# A nanobody interface on ribosomal protein eS17

The target, small ribosomal subunit protein eS17 from Nitrososphaerota, possibly represented by one domain: MDRIRRISQTLLQRYPDRFTTDFEKNKEVLSELTIISSKTLRNHIAGYITKTLKTGSEEKEVIEAEAQAVQ

The starting nanobody, 123 residues long: QVQLQESGGGLVQAGGSLRLSCTASGRTSGVFAMGWFRQAPGKEREFVATVFLDDGSTDYADSVKGRFTISRDNAKNTVYLQMNSLKPEDTAVYYCAAESLSRLSEDESGYYWGQGTQVTVSS

The predicted pose of the binder on its target:
Amino acid sequence: MDRIRRISQTLLQRYPDRFTTDFEKNKEVLSELTIISSKTLRNHIAGYITKTLKTGSEEKEVIEAEAQAVQ
Amino acid sequence: QVQLQESGGGLVQAGGSLRLSCTASGRTSGVFAMGWFRQAPGKEREFVATVFLDDGSTDYADSVKGRFTISRDNAKNTVYLQMNSLKPEDTAVYYCAAESLSRLSEDESGYYWGQGTQVTVSS
Repeated sequence: MDRIRRISQTLLQRYPDRFTTDFEKNKEVLSELTIISSKTLRNHIAGYITKTLKTGSEEKEVIEAEAQAVQ
Repeated sequence: QVQLQESGGGLVQAGGSLRLSCTASGRTSGVFAMGWFRQAPGKEREFVATVFLDDGSTDYADSVKGRFTISRDNAKNTVYLQMNSLKPEDTAVYYCAAESLSRLSEDESGYYWGQGTQVTVSS
């Protein structure tokens, strides 16, 4: 999985505004950006990206709630 | 879409050094990793070293760790392989390889490849 993580992180860094928390949309974006040799690879990359963004969104919400509580 | 040109190969005595270069041209904006593989006569091509553009991290085959150093000049789209303490078993054709976001595959079959440069280490 290390290669999937490496590719996914590179895509997120170079195209930060193209991906969302919607798995099906992320698969479509990948098809627009790259020629991917297999569905398995595309799905793994899209899944990693989707999970990363969902986790990041959840962490941001927690940080904002904690910051509000401290004010 | 990506063309790779290697240089710097040659004949060297055991214990010597060589520096290989590989320059990428064409649609290079999607390239995110560049590195080296090698193939000795009658053997399968094997990984040597790679460097990643986003964080500059490197990875080496165990057989070359401590002897070879990969580096990149981003402005020139060029990677270098400094090969020190060369041994006869390092004799091979060395191939530059590049990975691009524009063409992704599960394995190295989707990489872009150079034509190779011969390195011969005499005892």

The site on the target combined a helical face, bearing Arg3, Arg6, Ile7, Thr10, Leu11, Gln13 and Arg14, with a loop from Thr34 to Ser38, flanked by Leu33, Thr40 and Leu41. The binder's CDR1 and CDR2 loops met the helical face, while CDR3 touched both surfaces. Numbering is sequential along each chain and follows no antibody scheme.

All structures and statements about binding come from predictions of the interface, and none was tested experimentally. Each mutant was built on and compared with the current lead, initially the starting nanobody.

## CDR1 and the helical face

The first mutant changed binder phenylalanine 32 to glutamate, and computed binding fell sharply. The ring had packed against target Ile7 and Thr10, whereas the mutant could not be placed reliably. A carboxylate was probably a poor substitute on this largely nonpolar patch.

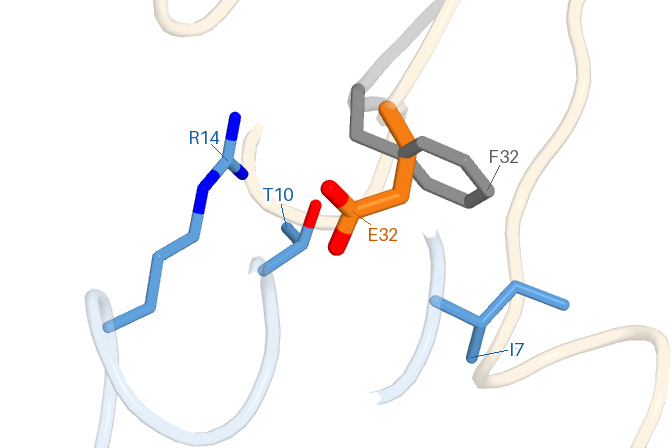
Phenylalanine 32 to glutamate, overlaid on the earlier pose near target Ile7, Thr10 and Arg14, with the old side chain gray, the new one orange and target residues blue. In every panel, a dashed line is a polar contact in that particular model; only those that persist from model to model count as bonds in the text.

Mutating the neighboring valine 31 to glycine left predicted binding essentially unchanged. Both residues hydrogen-bonded to target Arg14 through the backbone, which suggests that the valine side chain added little. The current lead was retained.

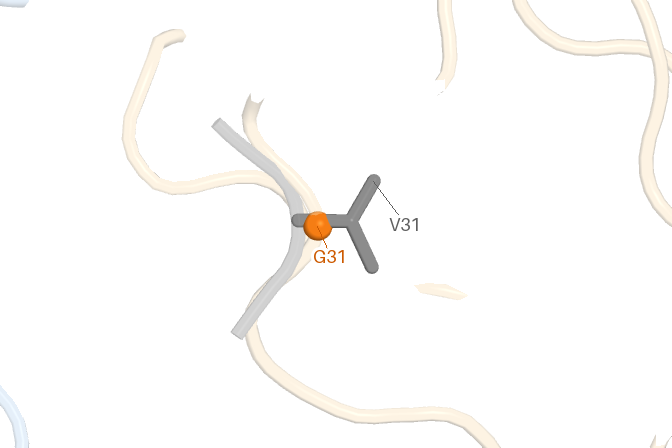
Valine 31 to glycine, with no target residue close enough to be drawn.

With glycine 30 to serine in CDR1 and serine 100 to aspartate in CDR3, computed binding went up. Position 30 still only grazed target Arg14, and position 100 still had no lasting contact. However, binder Leu101, Ser102 and Arg103 gained backbone hydrogen bonds to target Thr34, perhaps because CDR3 settled differently. Neither mutation could be credited alone, and both entered the current lead.

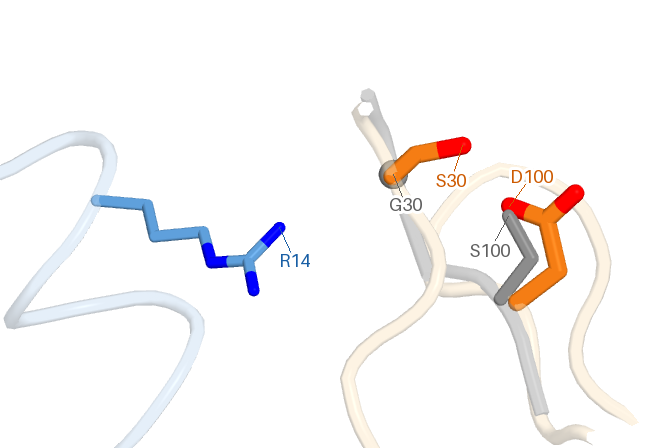
Glycine 30 to serine and serine 100 to aspartate, with target Arg14.

## CDR2 and CDR3 across the site

The combination of aspartate 55 to serine and leucine 104 to arginine was strongly disfavored by the calculation. Binder Asp55 had formed a salt bridge with target Arg6. Leu104 had packed against target Ile7, Thr34 and Ile36, its backbone pairing with those of Ile35 and Ser37. No dependable pose remained. Placing a charge among nonpolar side chains was a plausible cause, although the removal of Asp55 may also have mattered.

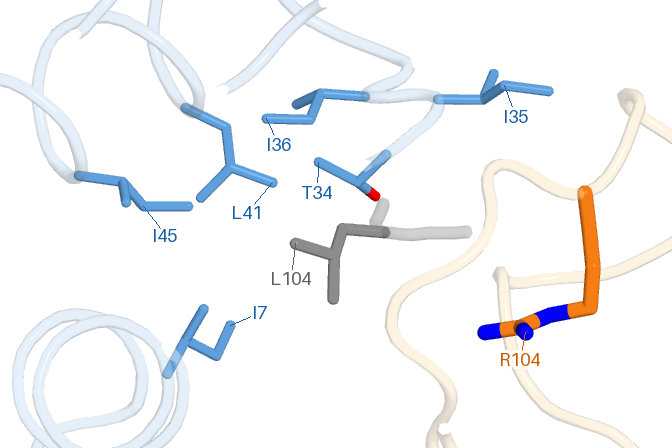
Leucine 104 to arginine, overlaid on the earlier pose among target Ile7, Thr34, Ile35, Ile36, Leu41 and Ile45.

A mutant carrying phenylalanine 52 to asparagine and tyrosine 111 to aspartate was expected to be a much weaker binder. Position 52 exchanged packing on target Arg6 for a hydrogen bond to Thr10, and position 111 lost its slight contact with Arg3. Binder Asp59 also came near the like-charged target Asp2, and binder Glu106 left target Leu41. This comparison could not apportion the loss between the mutations.

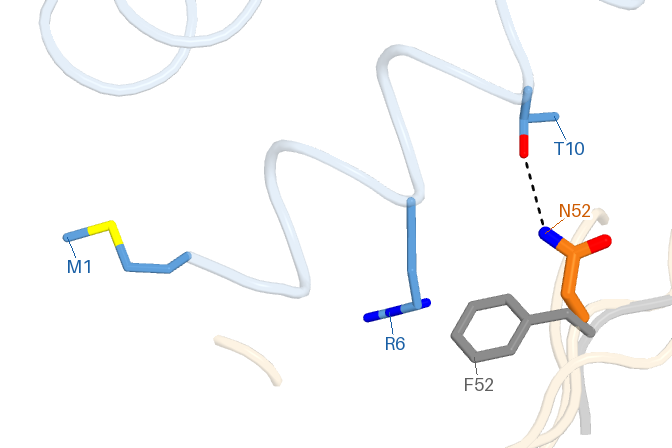
Phenylalanine 52 to asparagine, with target Met1, Arg6 and Thr10.

Aspartate 54 to serine, together with glutamate 106 to aspartate, was expected to reduce affinity. Binder Asp54 had rested on target Gln13 and formed a salt bridge with Arg14, but serine only brushed Thr10 and Gln13. The shorter Asp106 kept the hydrogen bond to target Ser38 without reaching Leu41. Either loss could have contributed, as could the disappearance of backbone bonds from binder Val31 and Arg103.

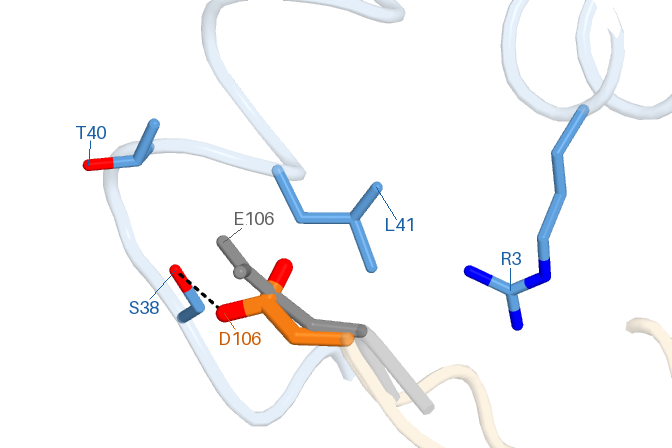
Glutamate 106 to aspartate, with target Arg3, Ser38, Thr40 and Leu41.

## CDR3 and its surroundings

Changing arginine 103 to glycine made the nanobody far less likely to bind, by the model. The arginine had hydrogen-bonded to target Thr34 through its backbone, which glycine could in principle also do, yet no convincing complex emerged. The side chain may have supported the shape of CDR3, or glycine may have made the loop too flexible.

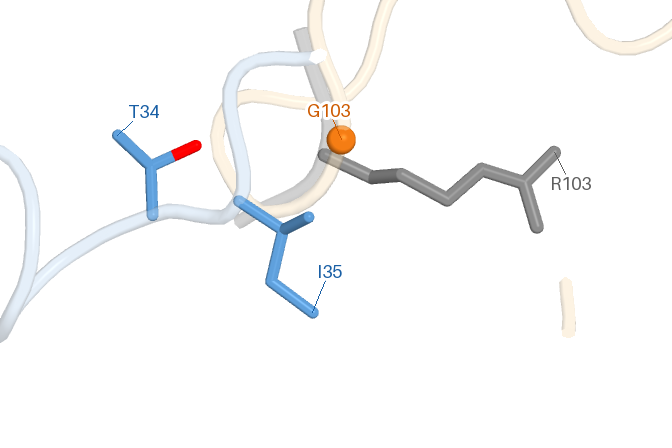
Arginine 103 to glycine, with target Thr34 and Ile35.

When tyrosine 111 was mutated to serine, computed binding dropped steeply. A marginal contact with target Arg3 vanished, and binder Asp107 gained a backbone hydrogen bond to that arginine. These small changes did not explain the result. The ring may have braced CDR3, which would also fit the earlier mutant bearing aspartate here.

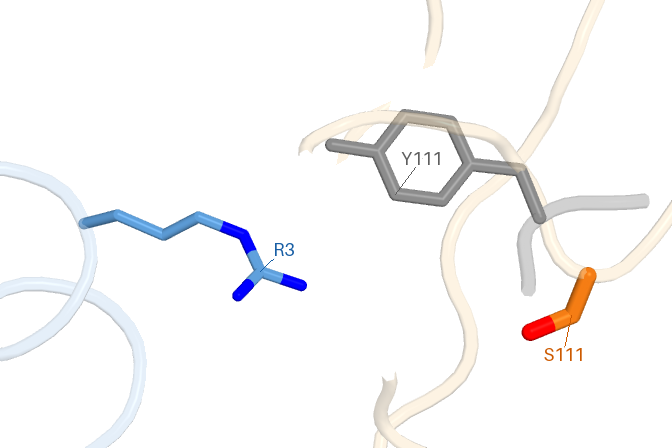
Tyrosine 111 to serine, with target Arg3.

The calculation heavily disfavored aspartate 59 to proline, in CDR2, paired with arginine 103 to lysine. Position 59 made no persistent target contact in either form. Lysine preserved the charge at 103 but merely skimmed target Thr34 and Ile35, without the backbone bond. Further away, binder Val31 and Asp54 lost their hydrogen bond and salt bridge to target Arg14. Either mutation might have shifted the loops.

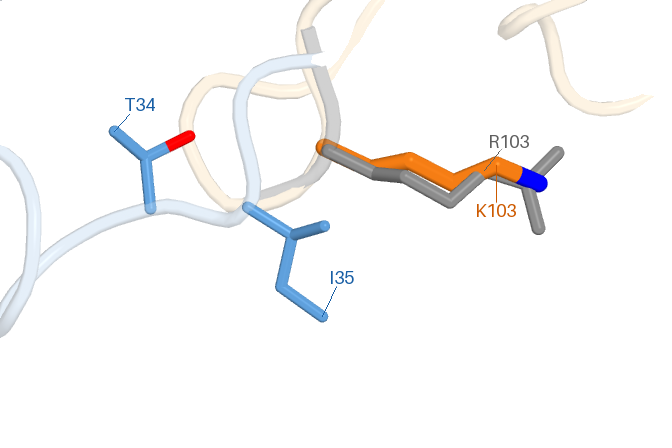
Arginine 103 to lysine, with target Thr34 and Ile35.

## CDR1 and CDR2 along the helix

The single mutation of aspartate 54 to asparagine lowered computed binding. The amide hydrogen-bonded to target Gln13, but the salt bridge to Arg14 was gone. Because the two side chains are similar in size, the negative charge appeared to matter, in agreement with the earlier serine mutant.

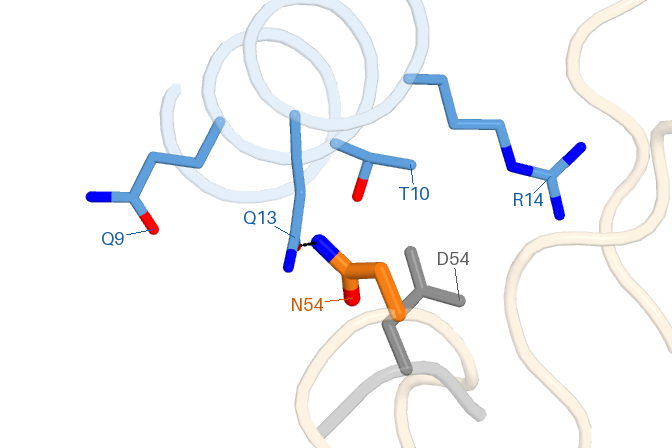
Aspartate 54 to asparagine, with target Gln9, Thr10, Gln13 and Arg14.

Valine 31 to aspartate with serine 57 to glutamine was expected to reduce affinity greatly. Binder Val31 had hydrogen-bonded through its backbone to target Arg14, and Ser57 had hydrogen-bonded to Arg6. The mutant had no trustworthy pose. Since glycine had been tolerated at 31, the added charge or the longer side chain at 57 seemed a likelier cause than the absence of valine.

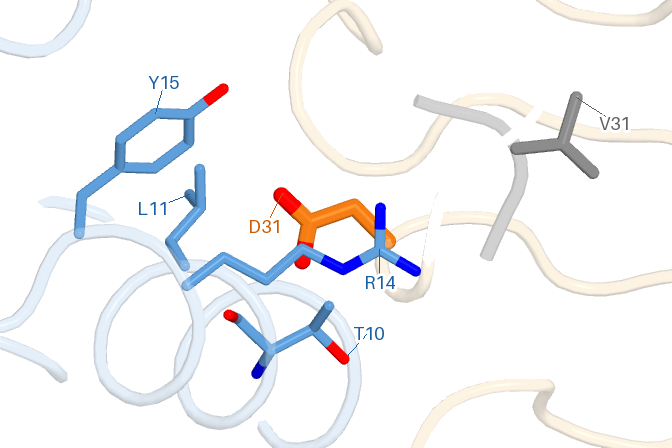
Valine 31 to aspartate, overlaid on the earlier pose near target Thr10, Leu11, Arg14 and Tyr15.

The next mutant combined serine 30 to glycine, a reversion, with phenylalanine 52 to asparagine, and was favored by the calculation. Position 30 remained peripheral, while Asn52 again traded packing on target Arg6 for a hydrogen bond to Thr10. Binder Asp54 now packed on target Arg14, and Asp55 hydrogen-bonded to Gln13. Binder Leu101 paired its backbone with target Ile35, although it left Thr10 and, like Ser102, lost its bond to Thr34.

Both mutations passed into the current lead, with their separate effects unresolved. The result suggested that the earlier decline with Asn52 had owed more to the replacement of binder Tyr111.

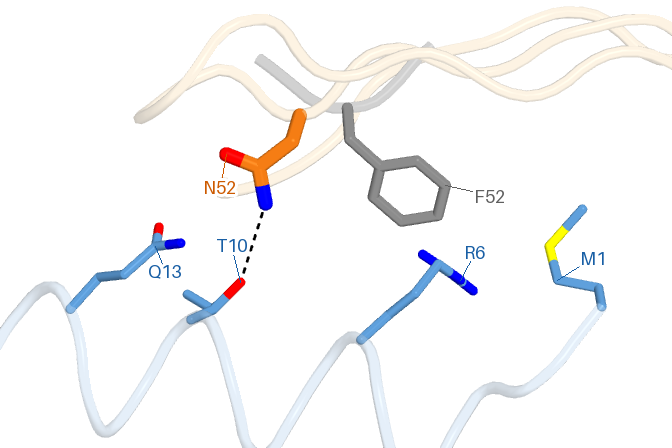
Phenylalanine 52 to asparagine, with target Met1, Arg6, Thr10 and Gln13.

## CDR1 together with CDR3

After valine 31 to arginine and serine 102 to asparagine, the nanobody was much less likely to bind, by the model. Binder Val31 had held its backbone bond to target Arg14, and Ser102 had lain against Ile35, but the mutant's placement was uncertain. Arginine might have been repelled by Arg14, or the amide might have suited Ile35 poorly.

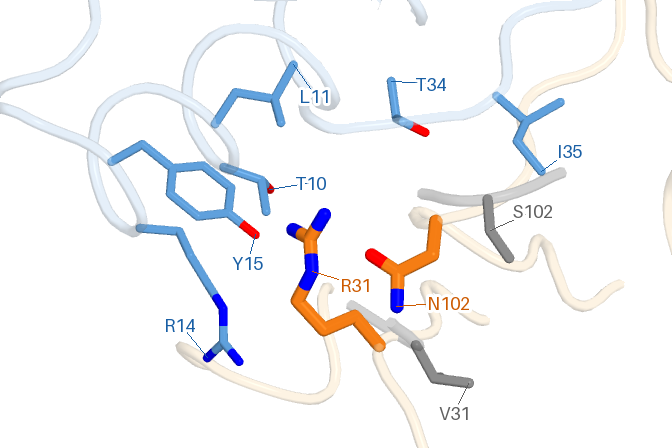
Valine 31 to arginine and serine 102 to asparagine, with target Thr10, Leu11, Arg14, Tyr15, Thr34 and Ile35.

Glycine 30 to tyrosine, alongside aspartate 107 to glutamate, gave what was expected to be a weaker binder. The tyrosine only grazed target Arg14 and Tyr15, and position 107 stayed in faint contact with Arg3. Binder Leu101 and Ser102 regained their bonds to target Thr34 but lost backbone pairing and packing, respectively, with Ile35. The larger side chains thus added little contact, and the shift in CDR3 may have been costly.

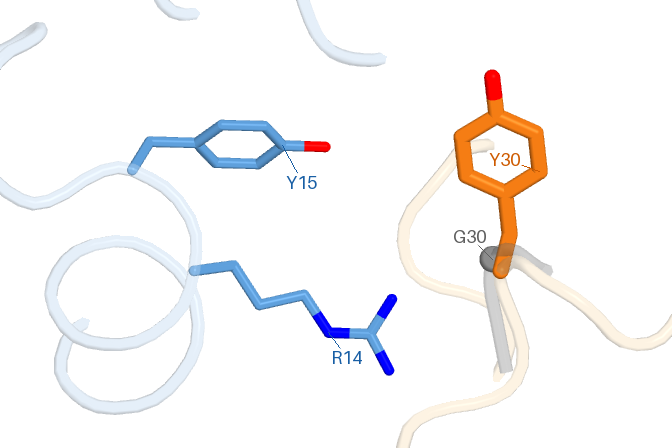
Glycine 30 to tyrosine, with target Arg14 and Tyr15.

## CDR3 against the target loop

Computed binding went down with leucine 101 to isoleucine and serine 105 to arginine. Ile101 kept the packing on target Leu11 and added Thr10, but its backbone bonded to Thr34 instead of Ile35. Arg105 retained the backbone bond to target Arg3 and also rested on Ser37. Binder Ser102 now met target Ile35 through its backbone rather than by packing, and Leu104 lost one bond to Ser37. With gains and losses so mixed, the contacts offered no clear explanation.

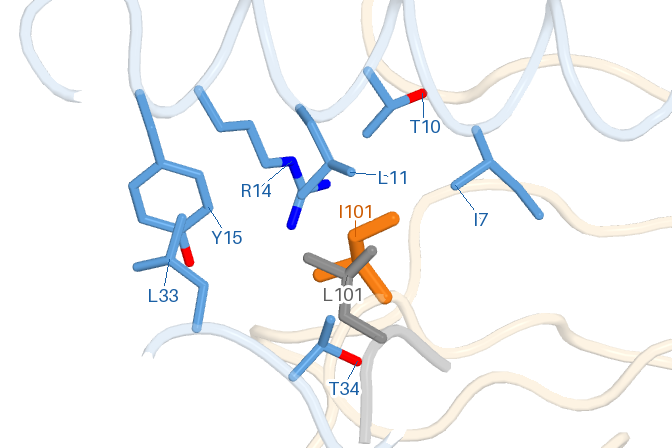
Leucine 101 to isoleucine, with target Ile7, Thr10, Leu11, Arg14, Tyr15, Leu33 and Thr34.

Arginine 103 to lysine and leucine 104 to tyrosine were together expected to cut affinity severely. In the current lead, binder Arg103 only brushed target Ile35, whereas Leu104 nestled against Ile7, Thr34 and Ile36. No credible pose was found for the mutant. Tyrosine may have been too bulky for that space, but Lys103 had already appeared in a disfavored mutant and could have shared the responsibility.

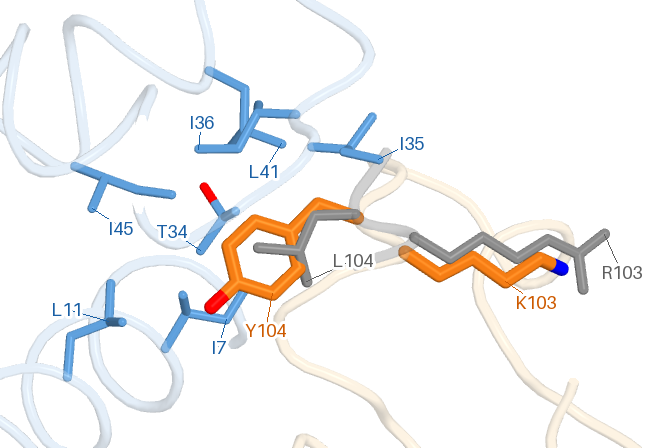
Leucine 104 to tyrosine and arginine 103 to lysine, with target Ile7, Leu11, Thr34, Ile35, Ile36, Leu41 and Ile45.

Mutating serine 102 to leucine was expected to enhance affinity. Serine had packed on target Ile35 alone, while leucine covered both Thr34 and Ile35. The larger nonpolar side chain probably matched the threonine methyl group and the isoleucine better, and this mutant became the current lead.

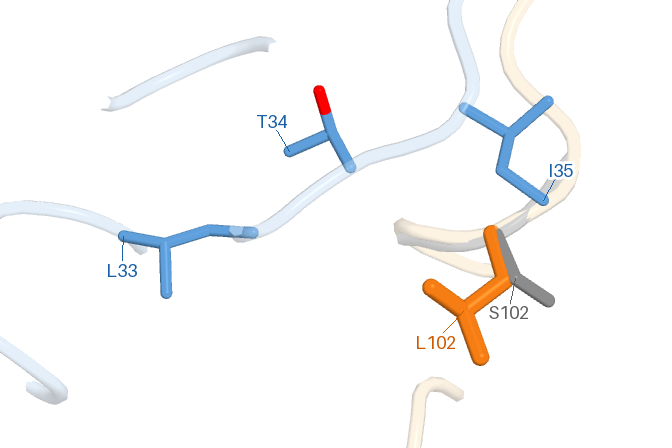
Serine 102 to leucine, with target Leu33, Thr34 and Ile35.

## The assembled interface

That mutant was the best design overall, with a confidently modelled interface and far better predicted binding than the starting nanobody. It carried three net mutations: phenylalanine 52 to asparagine, serine 100 to aspartate and serine 102 to leucine.

Its sequence: QVQLQESGGGLVQAGGSLRLSCTASGRTSGVFAMGWFRQAPGKEREFVATVNLDDGSTDYADSVKGRFTISRDNAKNTVYLQMNSLKPEDTAVYYCAAEDLLRLSEDESGYYWGQGTQVTVSS

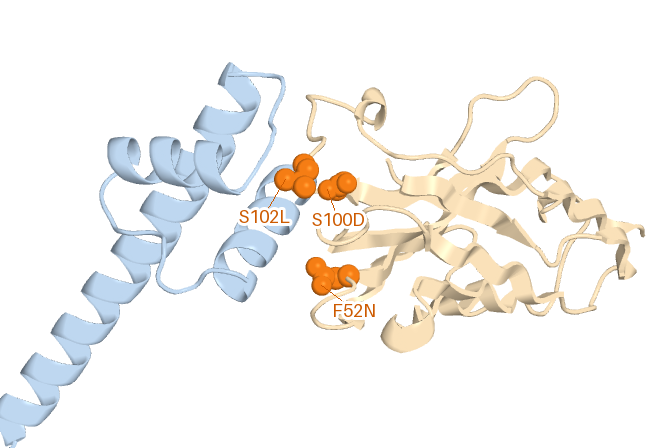
The final complex, with the target pale blue, the binder pale orange and side chains that differ from the start as orange spheres.

Against the target's nonpolar surfaces, the predictions favored a CDR3 rich in leucine. Binder Leu101 covered target Leu11, Leu102 covered Thr34 and Ile35, and Leu104 lay against Ile7 and Ile36, while the loop's backbone paired with target Ile35 and Ser37. Binder Phe32 supplied an aromatic ring over target Ile7 and Thr10.

Around this core, the favored design offered acidic and polar partners. Binder Asp54 formed a salt bridge with target Arg14, which also bonded to the CDR1 backbone, and Glu99 bridged to target Arg3 and Arg6. Binder Asn52, Asp55 and Glu106 hydrogen-bonded to target Thr10, Gln13 and Ser38, respectively. Of these side chains, only Asp54 was tested alone.

The calculations argued against a negative charge at binder position 32, a neutral residue at 54, and stripping the side chains of Arg103 or Tyr111, despite their sparse target contacts. Charged residues at 31 and arginine or tyrosine at 104 were also disfavored, although that evidence came only from double mutants.